# An antibody Fv against a nuclear transport factor 2 family protein

The target is a nuclear transport factor 2 family protein from an Acidobacteriota bacterium. Its site spans helices, strands and loops, mixing aromatic and proline-rich surfaces with charged side chains.

Target sequence: MDSTVAALYDVISGPAGKRDWDRFRSLFIPGARLIPTGPRPTGEVGSRVLTIEDYVQRAGAAFEKQGFFEREASRRLERFGNIAHIFSTYESRHAKDDAKPFQRGINSIQLMNDGKRWWVVTIFWQGEDEKNPLPAEYLRTRN

Starting Fv: VH: QVQLQQSGAELVRPGTSVKVSCKASGYTFTSHYIEWIKQRPGQGLEWIGVIDPDDGKANYNEKFRVKATLTADKSSSTAYMQLSSLTSDDSAVYFCARDYPDYWGQGTLVTVSA VL: DIVMTQAAPSVPVTPGESVSISCRSSKSVMFFDFGNYGFWFLQRPGQSPQVLIYRAPNPASGVPDRFSGSGSGTAFTLRISRVEAEDVGVYYCMQQFMYPYTFGSGTRLEIK

Modelled complex:
């Protein structure tokens, strides 16, 4: 499970350019969903349910224009048998060594184990904003 | 109550250095970024840089990379900006501010005169 | 560097009127569908700046409802309905998408 989540963050991270999208696709079950959520420009909260290919197209275009590095700052895990849920705190930077991320938020990651490995089922996420500051327990790294 | 209290006005000579302090209170100092902004008299705002007080990592506007050095002291919850090799162009009000910035210090007037 | 342009250095207004202040960025400051990194600040005479709109269109805490922000990745508008005397000051737009972070030159709101 740790290697699956680490690969998820690693594969989207890099300088401006094309990512290894075959590696990205290999992390998900067929029919997986990627669901950004947040206030729209008009102010109301909404979600967009993306397929893997929708995400590849949208994020890929952005990553070719500018560097994007995302890392996990902390996580909270719940597991039962072959299913797991992670609230994974993410930080996104344009250069790996930037002092300040340009965004932070929570990836709600659902995973399943088929007996051989863990697969991503859904990533449902929202960015931090003034109305939704990250609570201190989600910012924790080990001391 | 979130507060950023800056050190007092400085009157200094050309070629010297000055260090401005920014003491934070009312929040966890290492969980938020500190930005530094310059405003010359009657002029607009200019971003100097940002520091992460947790690890001391900073990014600078290239214009200020040689001029300014940002540091932070976790034990005193205080951020610092040192300005070196001062000239009259460095005469300005300097603000520290948190994150977006959502909270601003009161400003520190630095006057460089012979 | 992303240049933030406020074409109007000042805008005269009569109290009670509505006004819009514009800002344009030289590059998009929008990431994905939800990542707008444009900001608005007010600096009243003799005071530190205060945030009005963060990551447009989100109003900052405690900002009156008569202030609203809108915009795309390159064009931003701050609207002030029913201008009050306390709204006098200089309004700055800012981007925090890309280092160095940059401000517009400011637009002074003046009572006629």
């Amino acid at each position: 499970m740790d290697s699956t989540v680490a690969a998820l963050y690693d594969v989207i991270s890099g300088p401006a350019g094309k990512r290894d999208w075959d590696r990205f696709r290999s992390l998900f079950i067929p029919g997986a969903r990627l669901i950004p959520t947040g206030p729209r420009p008009t102010g109301e909260v909404g979600s967009r349910v993306l397929t893997i290919e929708d995400y590849v197209q949208r994020a890929g275009a952005a990553f070719e224009k500018q560097g994007f590095f995302e890392r996990e700052a902390s996580r909270r895990l719940e597991r039962f048998g072959n299913i797991a849920h992670i609230f994974s705190t993410y930080e996104s930077r344009h250069a790996k060594d930037d002092a300040k991320p340009f965004q932070r938020g929570i990836n709600s990651i659902q995973l399943m184990n088929d007996g051989k490995r863990w697969w991503v089922v859904t990533i449902f996420w929202q960015g931090e904003d003034e109305k939704n500051p990250l609570p201190a327990e989600y910012l924790r790294t080990r001391n | 109550q979130v507060q950023l209290q800056q050190s007092g006005a400085e009157l200094v000579r050309p070629g010297t250095s000055v260090k401005v302090s920014c003491k934070a209170s009312g929040y966890t100092f290492t969980s938020h970024y500190i930005e530094w902004i310059k405003q010359r008299p009657g002029q607009g705002l200019e971003w100097i840089g940002v520091i992460d007080p947790d690890d001391g990592k900073a990014n600078y506007n290239e214009k200020f990379r040689v001029k300014a050095t940002l540091t932070a002291d976790k034990s005193s919850s205080t951020a610092y900006m040192q300005l070196s090799s001062l000239t009259s162009d460095d005469s300005a009000v300097y603000f520290c501010a948190r994150d977006y910035p959502d909270y601003w210090g009161q400003g520190t007037l630095v006057t460089v005169s012979a | 560097d992303i240049v933030m342009t406020q074409a109007a250095p000042s805008v005269p207004v009569t109290p009670g009127e509505s006004v819009s202040i514009s800002c344009r960025s030289s590059k998009s400051v929008m990431f994905f569908d939800f990542g707008n990194y444009g900001f608005w600040f007010l600096q009243r005479p003799g005071q530190s700046p205060q945030v009005l709109i963060y990551r447009a269109p989100n109003p900052a805490s405690g900002v009156p409802d008569r202030f609203s922000g809108s915009g795309s990745g390159t064009a931003f508008t701050l609207r002030i309905s029913r201008v009050e005397a306390e709204d006098v000051g200089v309004y700055y737009c800012m981007q925090q998408f890309m280092y160095p972070y940059t401000f517009g030159s400011g637009t002074r709101l003046e009572i006629k």

Numbering runs sequentially along each chain. Antibody residues are labelled heavy or light, and all others belong to the target. The structures and binding effects described here may be plausible, but all are computed rather than measured. Each design is compared with the parent sequence, the best one up to that point.

## Around Glu130 and Asp98

The first design makes light A60H in CDR-L2, where the alanine only grazes Glu130. It is expected to be a weaker binder. No reliable pose emerges, and the larger ring may be hard to accommodate here.

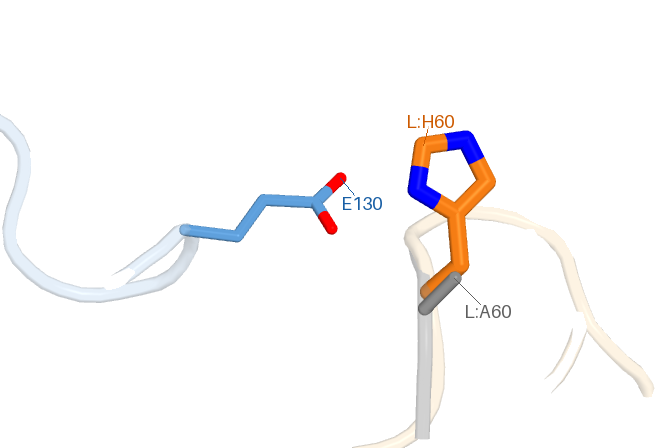
Light A60H near Glu130, with the old side chain gray, the new one orange and target residues blue. Here and below, any dashes link polar atoms that lie close in one sampled model; the description keeps to bonds found in a majority of the models.

Light Y54I is paired with light Y101R. Light Tyr54, a framework residue, lies against Asp129 and Glu130 and hydrogen-bonds to the latter's backbone, while light Tyr101 brushes Lys100. The calculation disfavors the pair and cannot place the antibody with confidence. Either the lost hydroxyl or a positive charge beside the lysine could be responsible.

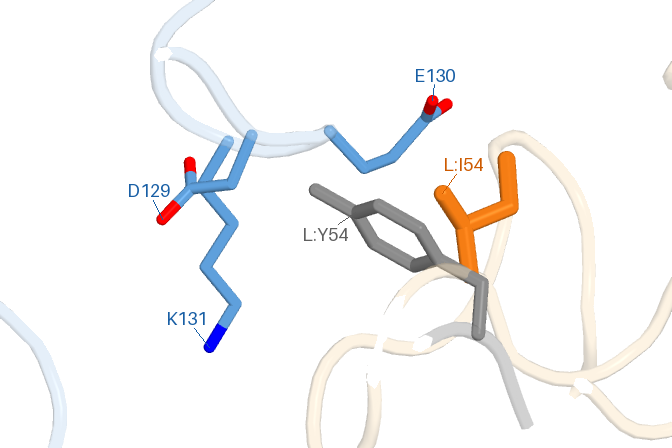
Light Y54I with Asp129, Glu130 and Lys131.

Heavy S31R comes with light Y99F. The serine has marginal contact with Arg104 and Leu139; the tyrosine rests on Asp98 and hydrogen-bonds to the Lys100 backbone. This design is expected to be a stronger binder and becomes the parent sequence. The arginine just reaches Ala136, and the phenylalanine keeps the Asp98 contact without the hydrogen bond. Heavy Asn59 gains a bond to Asp98, but light Gln96 loses one to Lys100. These mixed changes do not clearly explain the gain or assign it to either substitution.

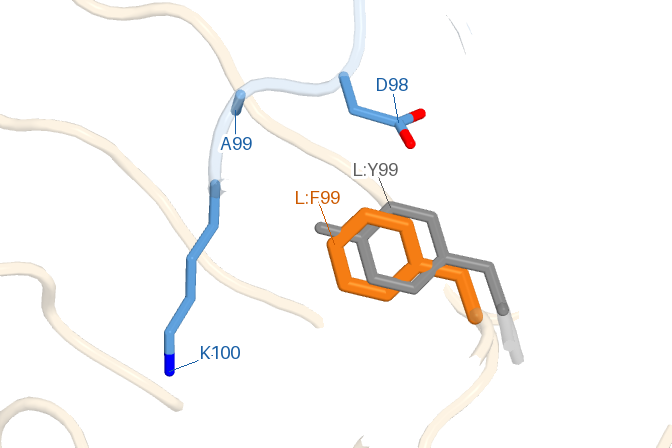
Light Y99F with Asp98, Ala99 and Lys100.

## Lys100, the aromatic patch and Pro41

The next design combines heavy V50Y and light F31L. The valine contacts Lys100, and the phenylalanine nestles against Phe63, Phe68, Phe102 and Gln103. A much weaker binder is expected, with no dependable pose. Tyrosine may crowd the lysine, or leucine may cover the aromatic patch less well than a flat ring.

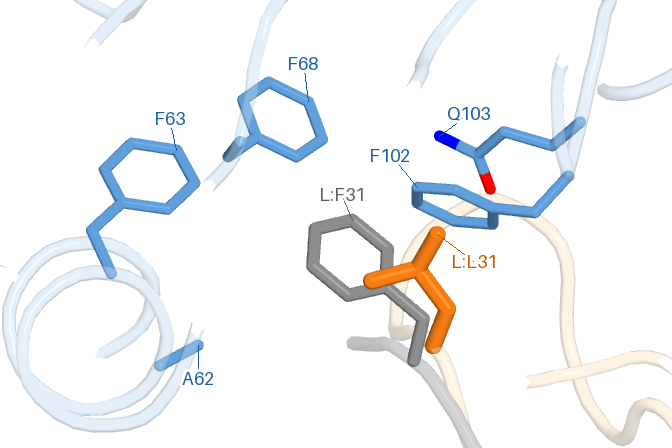
Light F31L, laid onto the earlier design's pose, with Ala62, Phe63, Phe68, Phe102 and Gln103.

Heavy Y33H alters a ring lying against Lys100 and Pro101, while light Y101D replaces one that skims the same residues. Together they are expected to hurt badly, and the pose is uncertain. Histidine offers less nonpolar surface, and aspartate may be costly to bury.

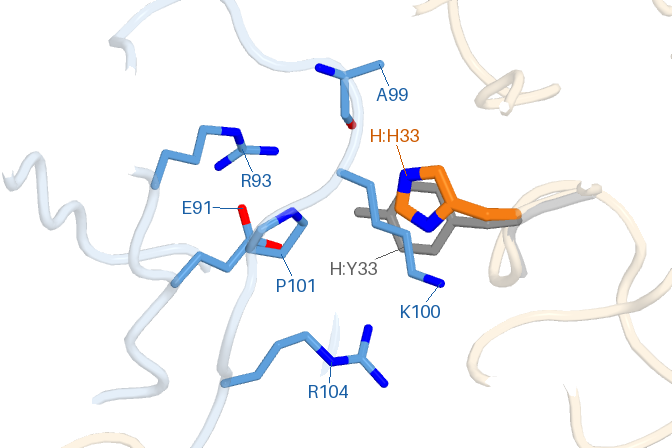
Heavy Y33H, laid onto the earlier design's pose, with Glu91, Arg93, Ala99, Lys100, Pro101 and Arg104.

Heavy Y33N changes that same support for Lys100 and Pro101, alongside light S61M at a serine whose backbone hydrogen-bonds to Glu130. The calculation strongly disfavors this design and finds no convincing pose. A small amide is probably a poor substitute for the ring, though the methionine may contribute.

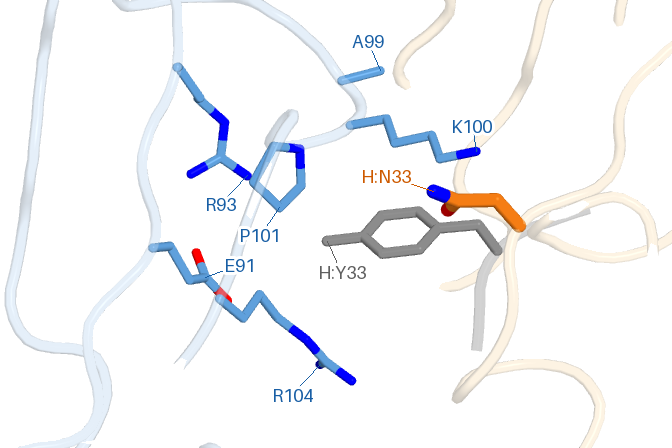
Heavy Y33N with Glu91, Arg93, Ala99, Lys100, Pro101 and Arg104.

Light P57A replaces a CDR-L2 proline in glancing contact with Arg40, Pro41 and Gly43. The substitution is expected to help and is carried forward. Alanine only brushes Pro41 and Gly43, while light Pro59 leaves Lys131 and light Ser61 loses its bond to Glu130. The contacts do not explain the benefit; a less constrained loop is one possibility.

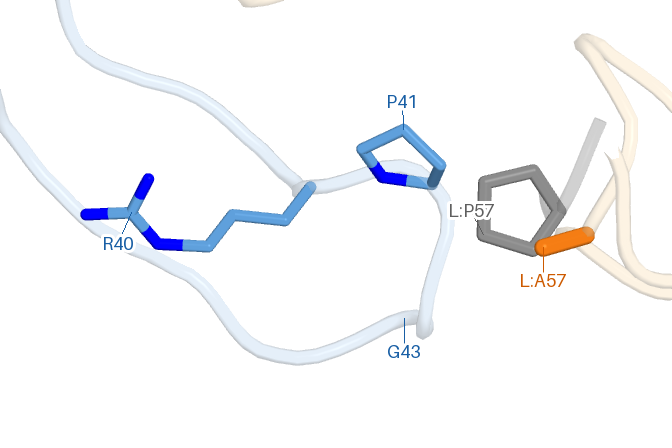
Light P57A with Arg40, Pro41 and Gly43.

Heavy Y33L and light F31I exchange two rings for branched side chains, one at Lys100 and Pro101, the other at Phe68, Phe102 and Gln103. This design is expected to be a far weaker binder and has no trustworthy pose. Hydrophobicity alone may not suffice at these sites, although neither position has been changed in isolation.

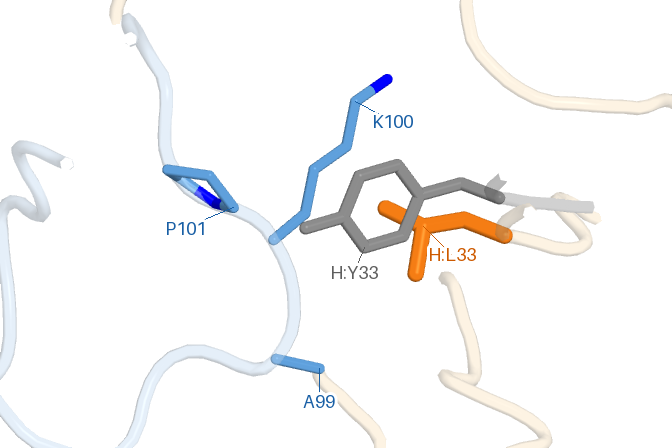
Heavy Y33L with Ala99, Lys100 and Pro101.

Heavy D99A changes a CDR-H3 residue that hydrogen-bonds to Lys100 through its backbone. It is expected to hurt. The alanine hardly meets the lysine, which gains a hydrogen bond from light Tyr101 but loses its salt bridge to heavy Glu35. The aspartate probably helps maintain an acidic pocket that positions the lysine.

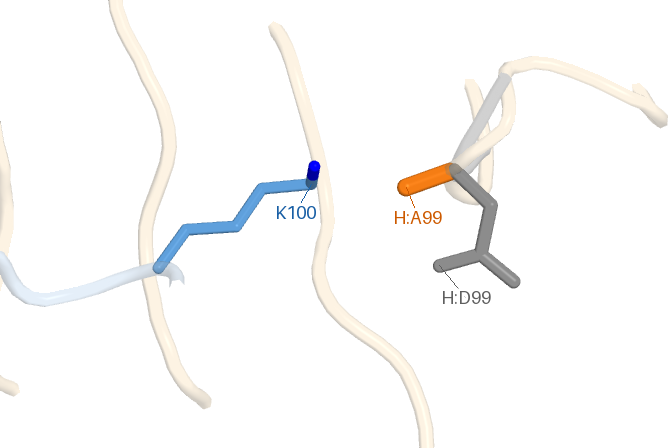
Heavy D99A with Lys100.

## His94 and the flanking loops

Light F97W enlarges a CDR-L3 ring that contacts His94 and Phe102, with a backbone hydrogen bond to His94. Predicted binding is about the same, so the parent sequence stays. Tryptophan keeps these contacts, suggesting room for a larger ring but little reward. Elsewhere, light Arg55 loses its bond to the Glu128 backbone.

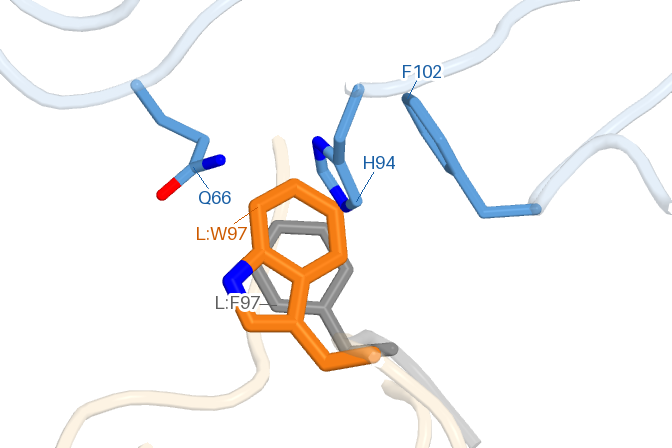
Light F97W with Gln66, His94 and Phe102.

Heavy D102R is combined with light N58F. The aspartate has no persistent target contact, and the asparagine only skims Pro39. The calculation favors this design, which becomes the parent sequence. The arginine forms a salt bridge with Glu130, the phenylalanine lies along Pro39, Arg40 and Pro41, and light Ala57 settles against Pro41. Charge pairing and ring packing on prolines could both contribute, apparently outweighing the loss of the heavy Asp99 bond to Lys100 and of light Tyr37 packing against Gln103.

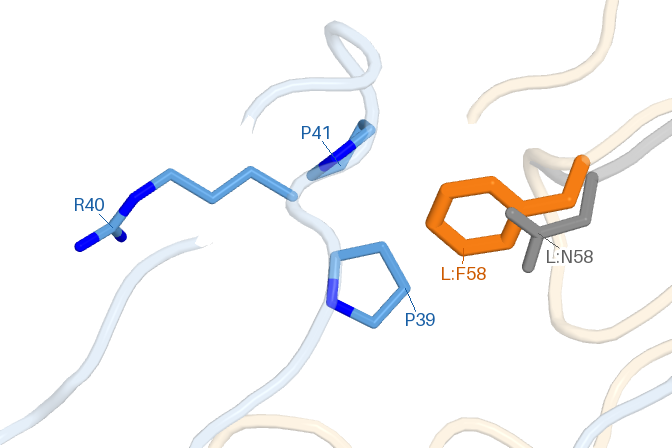
Light N58F with Pro39, Arg40 and Pro41.

Light A60S adds a hydroxyl to the alanine that grazes Glu130. It is expected to make little difference and is not retained. Serine hydrogen-bonds to Glu130, but that bond may merely replace one to water. Unlike histidine, this small residue appears to fit.

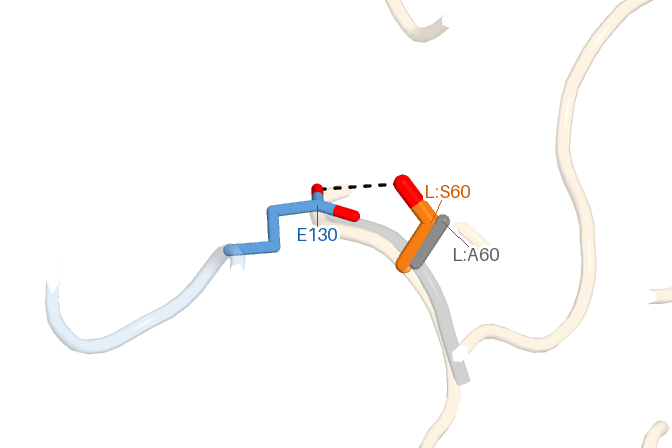
Light A60S with Glu130.

## The strand surface and its neighbors

Light Y37F alters a CDR-L1 tyrosine that contacts Phe102 and hydrogen-bonds to Gln103. The calculation is indifferent, and the parent sequence stands. Phenylalanine packs against both residues, so the ring seems sufficient without its hydroxyl.

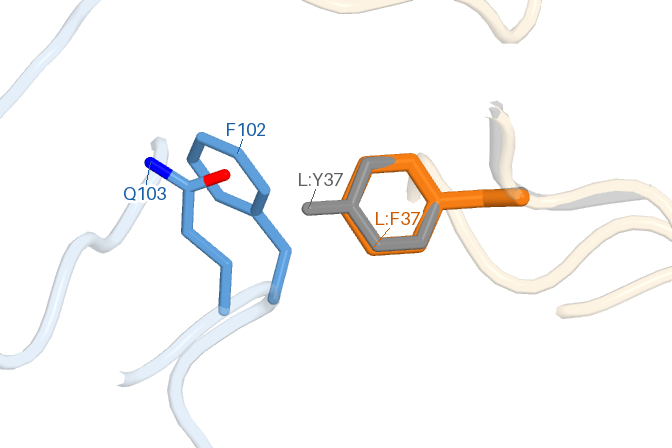
Light Y37F with Phe102 and Gln103.

Heavy Y100R is paired with light F97W, at the ring beside His94 and Phe102. Heavy Tyr100 rests on Glu130 and hydrogen-bonds to the backbones of Asp129 and Glu130. The design is expected to be a weaker binder. Arginine trades those contacts for a salt bridge to Glu128, and light Phe32 loses contact with Tyr55, Ala59 and Trp125. Tryptophan keeps its contacts and is neutral alone in an earlier parent sequence, so the arginine is the likelier cause.

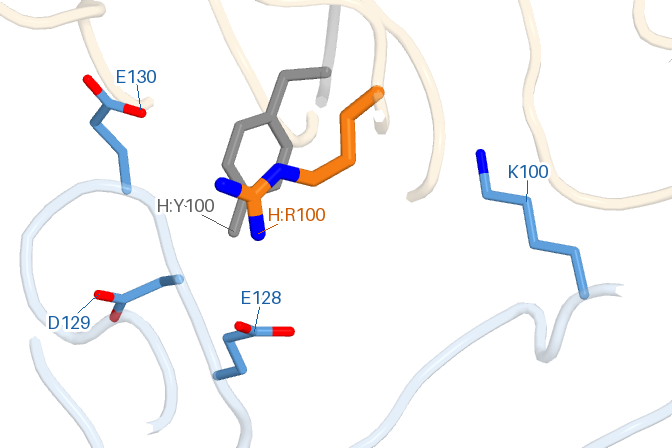
Heavy Y100R with Lys100, Glu128, Asp129 and Glu130.

Light F34Y adds a hydroxyl to a ring lying on Pro36, Thr37 and Gly38. The substitution is disfavored by the calculation. Tyrosine keeps Pro36 and both contacts and hydrogen-bonds to Trp125, but leaves Thr37 and Gly38, while light Phe32 loses Trp125. The new bond probably fails to repay the disturbed packing.

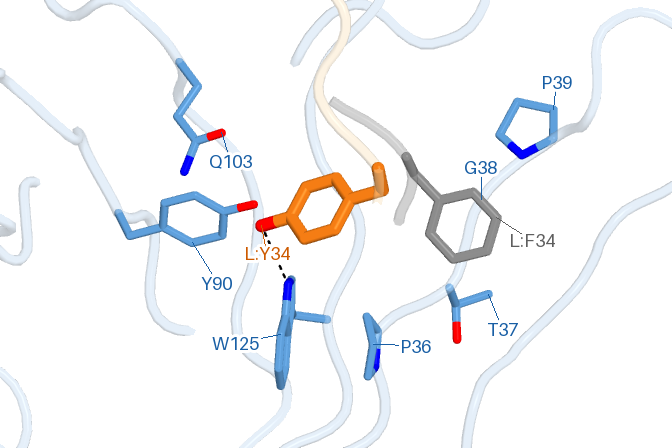
Light F34Y with Pro36, Thr37, Gly38, Pro39, Tyr90, Gln103 and Trp125.

Light A60S, at the edge of Glu130, returns with light M98V, which shortens a side chain touching Gln66 and His94. Binding is expected to be essentially unchanged, and neither substitution is kept. Serine again bonds to Glu130, and valine retains only His94, suggesting that the Gln66 contact matters little.

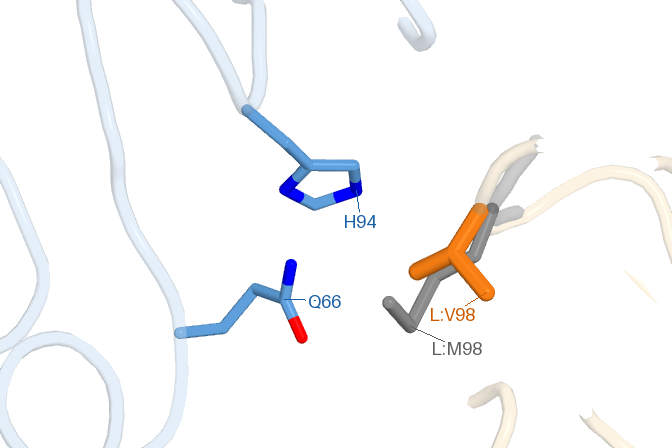
Light M98V with Gln66 and His94.

## The interface as a whole

The best design carries heavy S31R and D102R with light P57A, N58F and Y99F. It is expected to be a much stronger binder than the starting Fv, and its interface is modelled with confidence.

Its sequence: VH: QVQLQQSGAELVRPGTSVKVSCKASGYTFTRHYIEWIKQRPGQGLEWIGVIDPDDGKANYNEKFRVKATLTADKSSSTAYMQLSSLTSDDSAVYFCARDYPRYWGQGTLVTVSA VL: DIVMTQAAPSVPVTPGESVSISCRSSKSVMFFDFGNYGFWFLQRPGQSPQVLIYRAAFPASGVPDRFSGSGSGTAFTLRISRVEAEDVGVYYCMQQFMFPYTFGSGTRLEIK

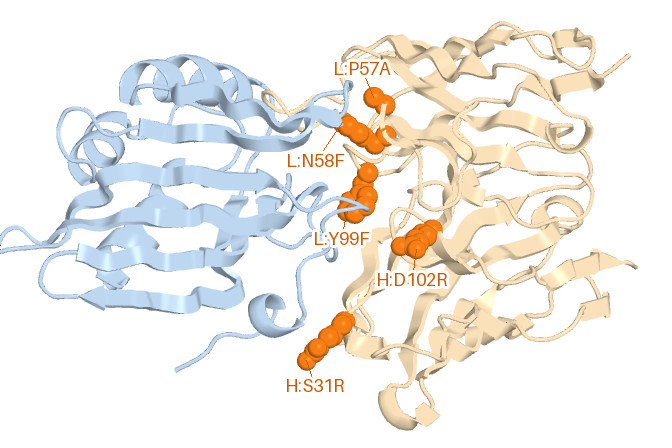
The final complex, with the target pale blue, the antibody pale orange and side chains differing from the start as orange spheres.

The predictions favor enclosing Lys100 with aromatic heavy Tyr33, compact heavy Val50 and the acids heavy Glu35 and Asp99. They favor rings at light Phe31 for the aromatic patch, light Phe34 for Pro36 to Gly38, and light Phe58 for Pro39 to Pro41. Around Glu130, they favor heavy Tyr100 and light Tyr54, with a positive charge from heavy Arg102. Several of these preferences rest on paired substitutions. Light Phe32 and Asp33, never varied, supply further packing and salt bridges to Arg48 and Arg58.

Light 57 does better as alanine than proline, and light 37, 97 and 98 tolerate conservative changes. The predictions argue against replacing the central rings with smaller side chains, putting bulk at light 60, or adding a hydrogen bond or salt bridge at the expense of existing packing.